Scientist: The target is a fascin domain-containing protein from Adineta ricciae: MRVLPIQICIGDLDKERLEKAKRLKDNYDNVGLKQVQYDLVKNAGHDSSSMRNIVSAFFRSVLSDVHQTANDRIASGPSETAYRVIALRSNANGKFVCAENAGRDSLIANRDSVAGWETFDMITLEGGNVALKSHANGRYVCAENGGNGTLIASRKKINTWETFRKVDRGNGKVAFIAVNGKYVCAGNFGNSELTADRDNAGNWETFDVVEK

The starting antibody Fv, numbered sequentially along each chain, is: VH: QVQLQQSDAELVKPGASVKISCKASGYTFTSYTIHWVKQKPEQGLEWIGYIATFNGNTKYNEKFKGKATLTADKSSSTAYMQLNSLTSEDSAVYFCKMTRYFYWGQGTTLTVSS VL: DIVMTQSQKFMSTSLGNRVSVTCKASQNIDDVLAWFQQKPGQSPKTLIYSADDRYSGVPDRFTGSGSGTDFTLTINNVQSEDLAEYFCQQEYTETPTFGGGTKLEIK

Predicted starting complex, target first:
């Protein structure tokens, strides 16, 4: 049984989707999917005839060959570098970040212990970036309204508002920079919902990554 | 319980200015961006702009730049929209709403009449 | 700006029927779409968010579907209280935009 090939096709002028495609490729490589075909189409956006032709040729080749279930290799689990199950403890108050109201409300560092609402998948993206998927609802943490809202586990897909630069603070500590270039902050000594509104990382912008 | 309570209906003359308020209660005011929306009869909903209540940043629909000014007062948990140089085209119902679709103010009817 | 188009401005139906209100985005908005119900003289009320998530307290006869550019609000077993105008809205960008609305009349 042959491994079923997977094609990721993106135009080099579609920078938004190009970053997503790079992240997806890294995740597949990390779980050992060897048949991922990554096609970068020069001088093309996400809806050009050049991309349609390449995708059509890929499907024709797949239908002419035997295939193997990719799920067997994904079921062996992601690598630590692509996918970590974690909790975040705010250095502002020593409490765990919670996706409140089963992820429907803003993130806030208000819990003394870790259960489903305090557990995230930290997914490694390209360029030192990460996404955070809440176990509360399976949604990605979003810096809402381009970073002018709070952080909420609200989105089903990773785009720029769900992409954070992880900044290593040493000793298992991190900070996160949102789409607006600001540090994620547990304001008012951690008593406020998480916002991306600080230019520098201090104690309120620093989190312990606690492995689960 | 979350509520956005808007100021009462206004009757004003052309050329005047008006300031519509939107008082938030039942949640932390700085947690959500406040958007403003215009509705004229038979014309649907039109986005005016937002104010990010935690830092005061604003963004406007180009159509309303110079017409609308958005502010917020954290101490009173109140957002404001000022409309300047009023004409009959500004007669409408104006709503405030919070980000994420969930809560709308009750609306403020503005009538500009000579 | 992303243009949201509701091609059906007016719909008429009978109690108990199924109706479908459509909304088309001028570009991909993933699933970042909400449906609102507005009754005469009232503010809009949220029915559906994230394309297919029903807001708390909304009857299960309201369902949302679609992704990308094509979205549908389906009302099953239409009730007399469903007489309203229905709007779609995207918040995929910082400049949210609304569909033109669809008025549902019940005979």
């Amino acid at each position: 049984m042959r491994v079923l090939p997977i094609q990721i096709c993106i135009g080099d002028l579609d920078k938004e989707r190009l970053e997503k495609a790079k992240r997806l490729k890294d995740n597949y490589d990390n779980v050992g999917l060897k048949q991922v075909q990554y096609d970068l189409v020069k001088n093309a956006g996400h809806d050009s005839s050049s991309m349609r032709n390449i995708v059509s040729a890929f499907f024709r080749s797949v239908l002419s060959d035997v295939h193997q279930t990719a799920n067997d290799r994904i079921a062996s689990g992601p690598s630590e570098t692509a996918y970590r199950v974690i909790a975040l403890r705010s250095n502002a108050n020593g409490k765990f970040v919670c996706a409140e109201n089963a992820g429907r409300d803003s993130l806030i560092a208000n819990r003394d212990s870790v259960a489903g609402w305090e557990t995230f998948d930290m997914i490694t993206l390209e360029g030192g970036n990460v996404a955070l998927k809440s176990h509360a609802n399976g949604r990605y943490v979003c810096a809402e309204n381009g970073g002018n809202g709070t952080l909420i586990a609200s989105r089903k897909k990773i785009n720029t508002w769900e992409t954070f630069r992880k900044v290593d603070r040493g000793n298992g500590k991190v900070a996160f920079i949102a789409v607006n270039g600001k540090y994620v902050c547990a304001g008012n000594f951690g008593n406020s919902e998480l916002t991306a509104d600080r230019d520098n990382a201090g104690n309120w912008e620093t989190f312990d990554v606690v492995e689960k | 319980q979350v509520q956005l309570q808007q100021s009462d209906a206004e009757l004003v003359k052309p050329g005047a200015s008006v300031k519509i308020s939107c008082k938030a209660s039942g949640y932390t005011f700085t947690s959500y961006t406040i958007h403003w929306v215009k509705q004229k009869p038979e014309q649907g909903l039109e986005w005016i702009g937002y104010i990010a209540t935690f830092n005061g940043n604003t963004k406007y629909n180009e159509k309303f730049k110079g017409k609308a000014t958005l502010t917020a007062d954290k101490s009173s948990s109140t957002a404001y929209m000022q409309l300047n140089s009023l004409t009959s085209e500004d007669s409408a119902v104006y709503f405030c709403k919070m980000t994420r679709y969930f809560y709308w103010g009750q609306g403020t009817t503005l009538t500009v009449s000579s | 700006d992303i243009v949201m188009t509701q091609s059906q401005k007016f719909m008429s139906t009978s109690l108990g029927n199924r109706v479908s209100v459509t909304c088309k985005a001028s570009q991909n908005i993933d699933d970042v779409l909400a449906w609102f119900q507005q009754k005469p003289g009232q503010s809009p009320k949220t029915l559906i968010y994230s394309a297919d998530d029903r807001y708390s307290g909304v009857p299960d006869r309201f369902t949302g579907s679609g992704s990308g550019t094509d979205f549908t609000l389906t009302i099953n077993n239409v009730q007399s209280e469903d007489l309203a105008e229905y709007f779609c809205q995207q918040e995929y960008t910082e400049t949210p935009t609304f569909g033109g609305g669809t008025k549902l009349e019940i005979k």

Colleague: Every structure and binding outcome here comes from computation rather than experiment.

Scientist: Is heavy-chain p.Asn57Ser with light-chain p.Glu94Asn a predicted improvement or regression?

Colleague: A regression. In the parent, heavy-chain Asn57 in CDR-H2 only grazes target Asn148, while light-chain Glu94 in CDR-L3 hydrogen-bonds to it and lies against Asn145, Gly146 and Trp161. The shorter Asn94 may not reach, but the variant has no reliable pose to show it.

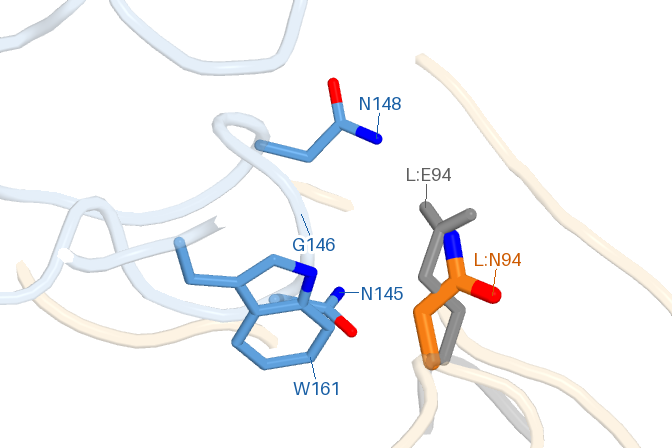
Light-chain p.Glu94Asn near target Asn145, Gly146, Asn148 and Trp161, with the old side chain gray, the new orange and the target blue. The close-ups each come from a single predicted structure, whose polar contacts are dashed; the text goes by what most predictions agree on, which may be fewer bonds.

Scientist: Is predicted binding stronger or weaker with light-chain p.Thr93Asn and p.Glu94Met?

Colleague: Weaker. Thr93 in CDR-L3 only brushes target Trp161. Methionine keeps Glu94's length but lacks its hydrogen-bonding carboxylate, a plausible cost, though the pose is uncertain and either mutation could be responsible.

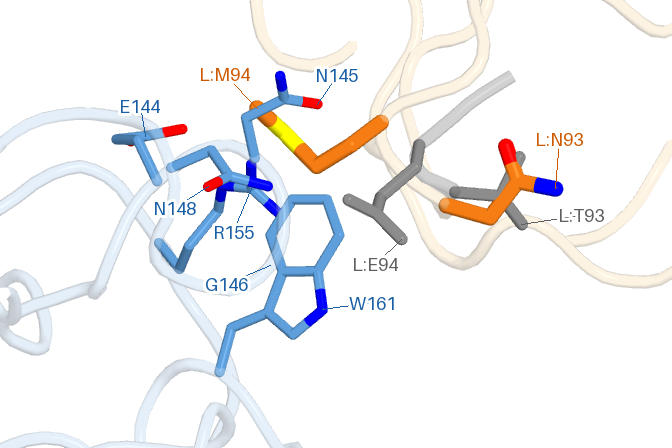
Light-chain p.Thr93Asn and p.Glu94Met, overlaid on the parent's pose, near target Asn145, Asn148 and Trp161.

Scientist: Is heavy-chain p.Tyr50His with p.Arg100Ser predicted to bind better, worse or the same?

Colleague: Worse. Tyr50 in CDR-H2 rests against target Asn145 and Asn148, hydrogen-bonding to the latter. Arg100 in CDR-H3 lies along target Glu144 and Ile152 and bonds to Arg104's backbone. Smaller residues probably leave gaps, but no dependable pose emerges.

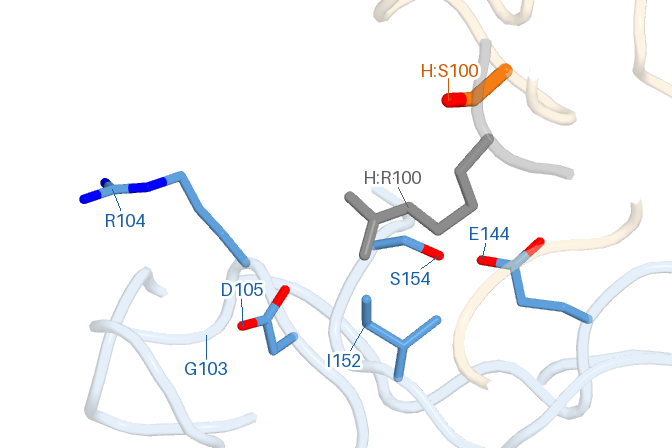
Heavy-chain p.Arg100Ser near target Arg104, Glu144 and Ile152.

Scientist: Is heavy-chain p.Phe29Leu a stronger predicted binder?

Colleague: Yes, far stronger, and it becomes the parent. Neither residue at this CDR-H1 position steadily touches the target. This side chain usually points inward, so leucine may reseat the loops. Heavy-chain Thr99 gains packing against target Glu144, heavy-chain Tyr103 a hydrogen bond to Asp105, and light-chain Asp30 a salt bridge to Lys157. Other contacts disappear, including heavy-chain Tyr32's with target Ile152.

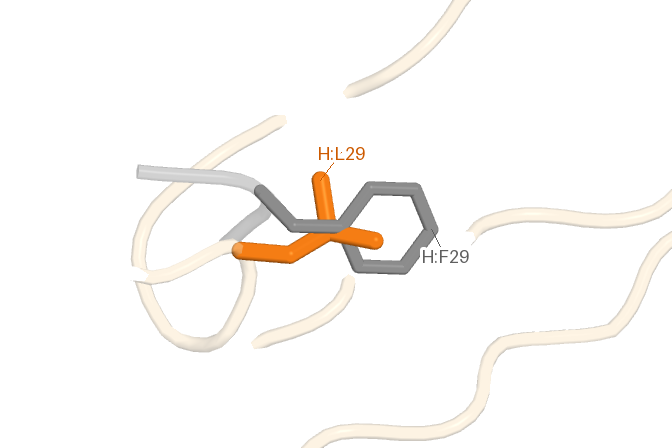
Heavy-chain p.Phe29Leu, with no target residue close enough to draw.

Scientist: Do heavy-chain p.Thr99Asn and light-chain p.Thr93Asp impair predicted binding?

Colleague: Yes, they do. Thr99 in CDR-H3 sits against target Glu144 and hydrogen-bonds to Asn145, whereas Asn99 holds neither contact. Light-chain position 93 skims target Trp161 either way, so the heavy-chain mutation is the likelier cause.

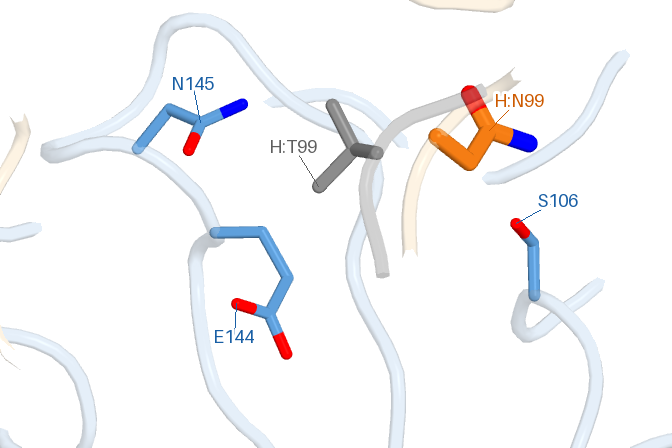
Heavy-chain p.Thr99Asn near target Ser106, Glu144 and Asn145.

Scientist: Is heavy-chain p.Arg100Trp with light-chain p.Tyr92Phe a predicted improvement or regression?

Colleague: An improvement, and both carry forward. Trp100 gives up arginine's salt bridge to target Glu144, but lays its broad ring against Ile152 and Ser154 and hydrogen-bonds to Arg104's backbone. Light-chain Ser50 also gains a hydrogen bond to target Arg139. Position 92 in CDR-L3 stays marginal, which points tentatively to the tryptophan.

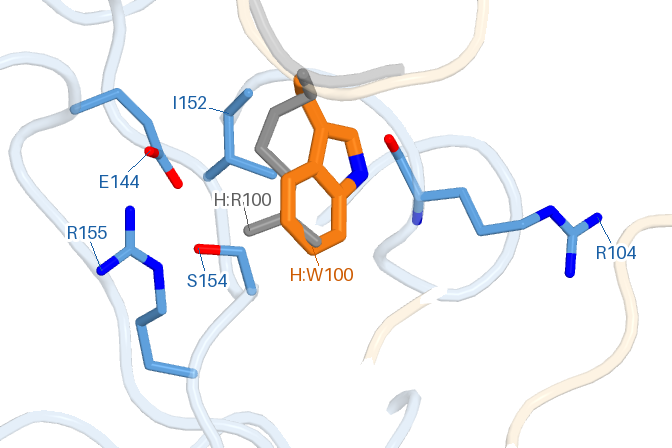
Heavy-chain p.Arg100Trp near target Arg104, Glu144, Ile152 and Ser154.

Scientist: Stronger or weaker, as modelled, with heavy-chain p.Tyr27Lys and p.Trp100Arg?

Colleague: About equal, so the parent stays. Lys27 in CDR-H1 loses a glancing contact with target Asp105. Arg100 recovers the Glu144 salt bridge, but sits near the target's like-charged Arg155 and drops the Arg104 backbone bond. These effects may cancel, or Lys27 may mask a difference, so tryptophan's advantage is uncertain.

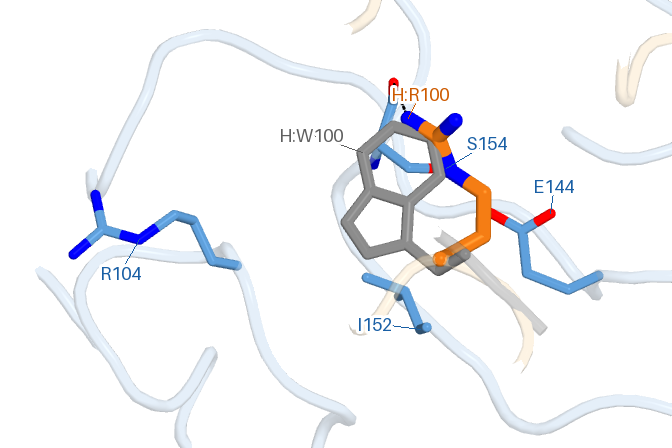
Heavy-chain p.Trp100Arg near target Arg104, Glu144, Ile152 and Ser154.

Scientist: Is light-chain p.Ser50Tyr predicted to be better, worse or the same?

Colleague: Worse. Ser50 in CDR-L2 hydrogen-bonds to target Arg139 and, through its own backbone, to Lys156. Tyrosine replaces those bonds with packing against Arg139 and Ser154, and the pose shifts. Target Lys156 swaps its salt bridge with light-chain Asp53 for one with Asp31. The ring seems too bulky here.

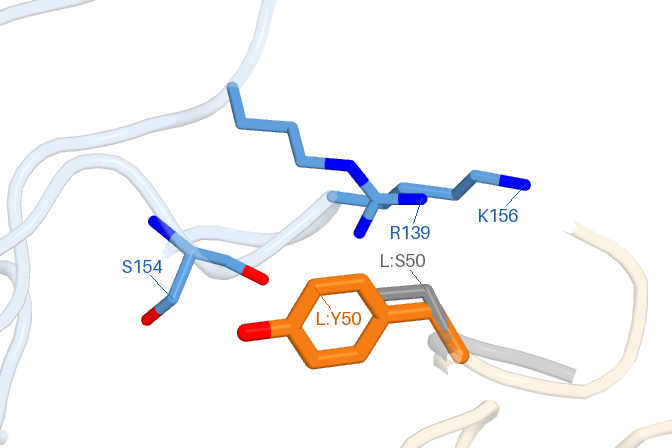
Light-chain p.Ser50Tyr near target Arg139, Ser154 and Lys156.

Scientist: Is light-chain p.Asp30Arg with p.Asp52Gln a stronger predicted binder?

Colleague: No, it is far weaker. Asp30 in CDR-L1 pairs with target Lys157 and hydrogen-bonds to Asn159, while Asp52 in CDR-L2 pairs with Lys156. Reversing one charge and removing the other probably suits this basic loop poorly, although the variant finds no trustworthy pose.

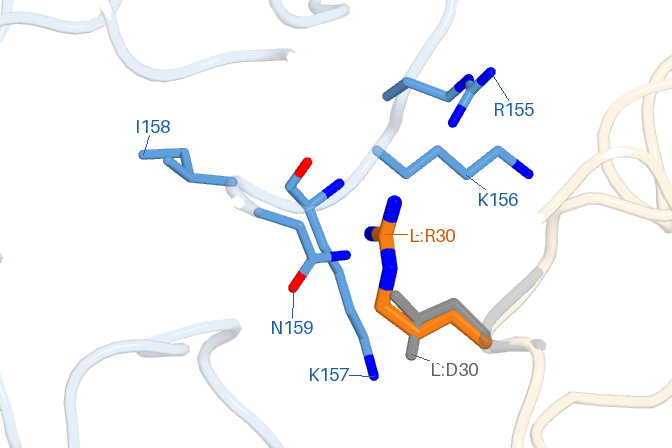
Light-chain p.Asp30Arg, overlaid on the parent's pose, near target Lys156, Lys157 and Asn159.

Scientist: Does light-chain p.Phe92Tyr impair predicted binding?

Colleague: No, it is about unchanged, and Phe92 stays. Both rings only graze target Asn159 and Trp161. The hydroxyl appears unimportant, which supports heavy-chain Trp100 as the source of the earlier joint gain.

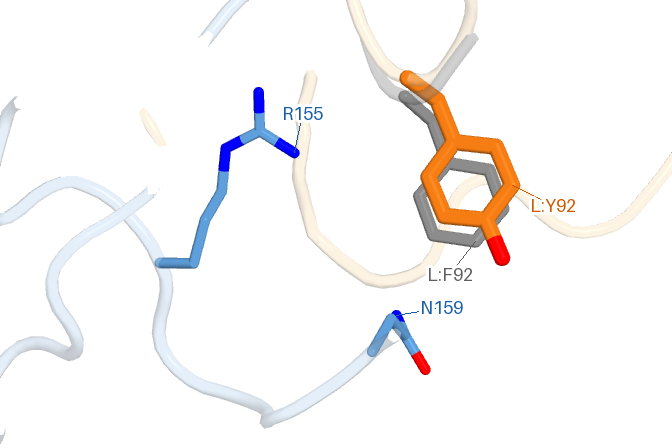
Light-chain p.Phe92Tyr near target Arg155 and Asn159.

Scientist: Is heavy-chain p.Tyr50Gly with p.Phe54Asp a predicted improvement or regression?

Colleague: A large regression. Gly50 loses tyrosine's hold on target Asn148. Phe54, also in CDR-H2, covers target Asn148, Gly149, Thr195 and Asp197, whereas aspartate loses that packing and brings a like charge near Asp197. The pose moves, and heavy-chain Asn55 and Asn57 lose their hydrogen bonds to Asn148. Either mutation could drive this.

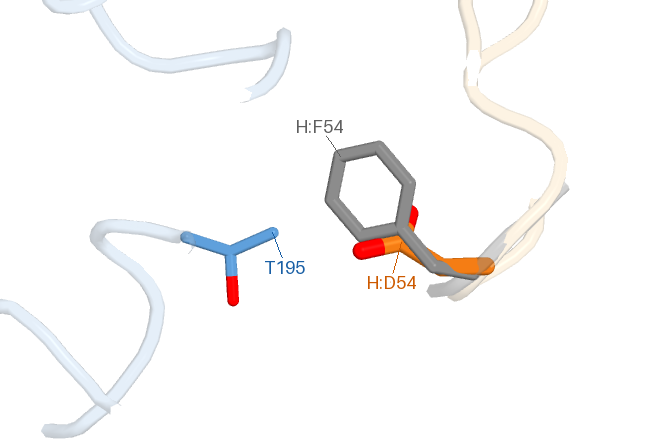
Heavy-chain p.Phe54Asp near target Thr195, with the parent overlaid on the variant's pose.

Scientist: Stronger or weaker, in the predictions, with heavy-chain p.Thr30Leu and light-chain p.Tyr55Asp?

Colleague: Stronger, and both are kept. In CDR-H1, Leu30 trades threonine's side-chain hydrogen bonds to target Ser192 and Glu193 for packing against Asn188, Asn191 and Ser192, keeping its backbone bond to Glu193. In CDR-L2, Tyr55 has no stable contact, but Asp55 forms a salt bridge with target Arg104. Both could plausibly help, and neither is tested alone.

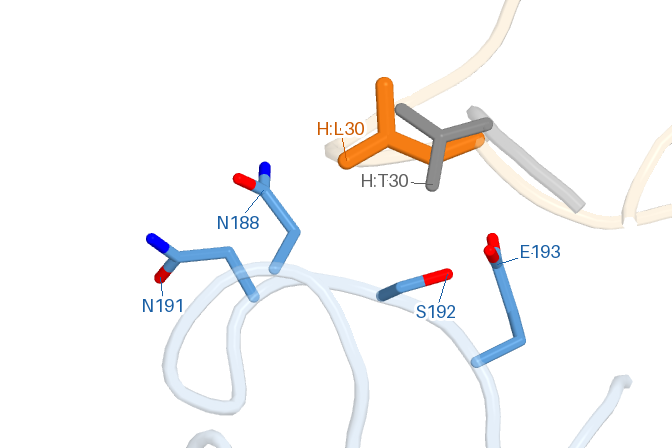
Heavy-chain p.Thr30Leu near target Asn188, Asn191, Ser192 and Glu193.

Scientist: Is heavy-chain p.Thr33His with light-chain p.Val32Phe predicted to be better, worse or the same?

Colleague: Far worse. Thr33 in CDR-H1 hydrogen-bonds to the backbone of target Asn148, and Val32 in CDR-L1 nestles against Arg155. Rings may crowd these spots, but with no convincing pose that remains a guess.

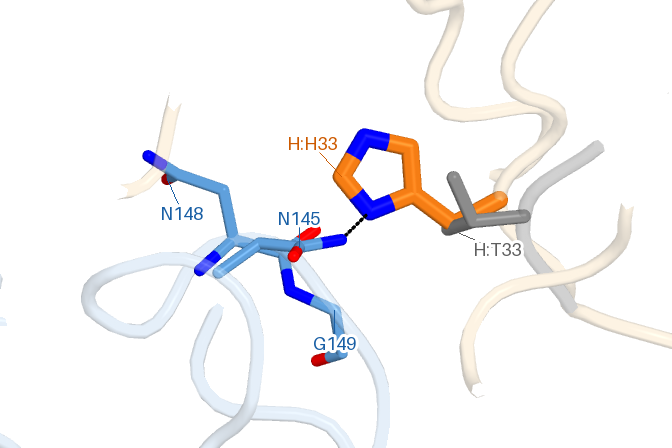
Heavy-chain p.Thr33His near target Asn145, Asn148 and Gly149.

Scientist: Is light-chain p.Asp30Tyr a stronger predicted binder?

Colleague: No, weaker. Tyrosine still leans on target Lys157 but loses the hydrogen bond to Asn159, and has no negative charge for this basic loop. That apparently outweighs the removal of a like-charge approach between light-chain Glu91 and target Glu144.

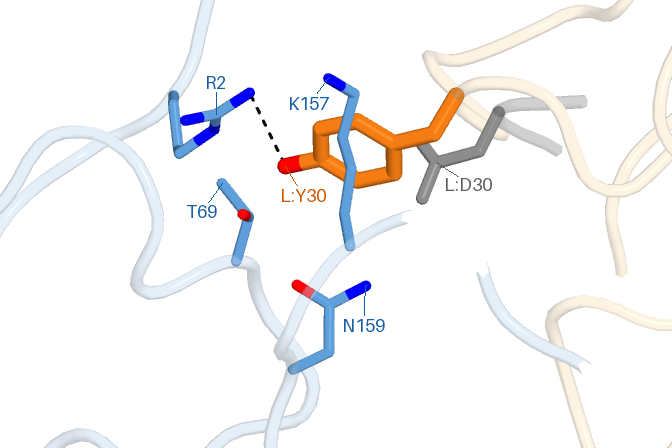
Light-chain p.Asp30Tyr near target Lys157 and Asn159.

Scientist: Which design comes out best overall?

Colleague: The one carrying heavy-chain p.Phe29Leu, p.Thr30Leu and p.Arg100Trp with light-chain p.Tyr55Asp and p.Tyr92Phe. Its interface is modelled with confidence, and its predicted binding is far better than at the start: VH: QVQLQQSDAELVKPGASVKISCKASGYTLLSYTIHWVKQKPEQGLEWIGYIATFNGNTKYNEKFKGKATLTADKSSSTAYMQLNSLTSEDSAVYFCKMTWYFYWGQGTTLTVSS VL: DIVMTQSQKFMSTSLGNRVSVTCKASQNIDDVLAWFQQKPGQSPKTLIYSADDRDSGVPDRFTGSGSGTDFTLTINNVQSEDLAEYFCQQEFTETPTFGGGTKLEIK

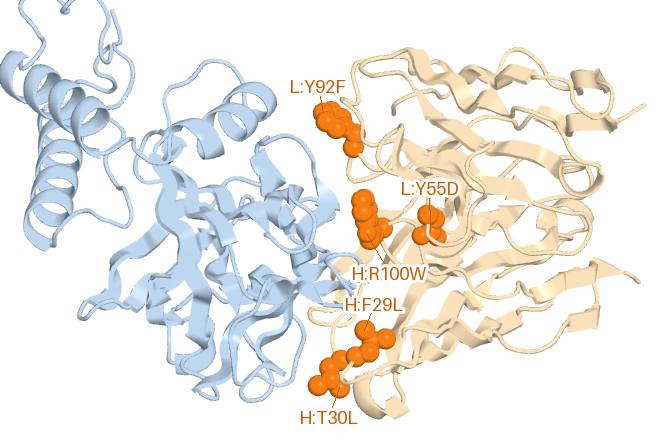
The final complex, with the target pale blue, the binder pale orange and side chains differing from the start as orange spheres.

Scientist: What does this target want from a binder?

Colleague: The predictions favor acidic side chains facing its basic residues: light-chain Asp30 by target Lys157, Asp52 and Asp53 by Lys156 and Arg139, and probably Asp55 by Arg104. Around target Asn145 and Asn148, they favor the aromatic heavy-chain Tyr50 and Phe54, with polar support from heavy-chain Thr33, Asn55, Asn57 and Thr99 and light-chain Glu94.

Heavy-chain position 100 suits a large residue against target Ile152, tryptophan or perhaps equally arginine. Leucine fits at heavy-chain 30, and at 29 it brings the largest gain without a steady contact of its own. Light-chain 92 accepts phenylalanine or tyrosine.

The predictions argue against tyrosine at light-chain 30 or 50. Less certainly, since those mutations come in pairs, they discourage rings at heavy-chain 33 and light-chain 32, shrinking the CDR-H2 aromatics, and placing like charges beside target Lys157 or Asp197.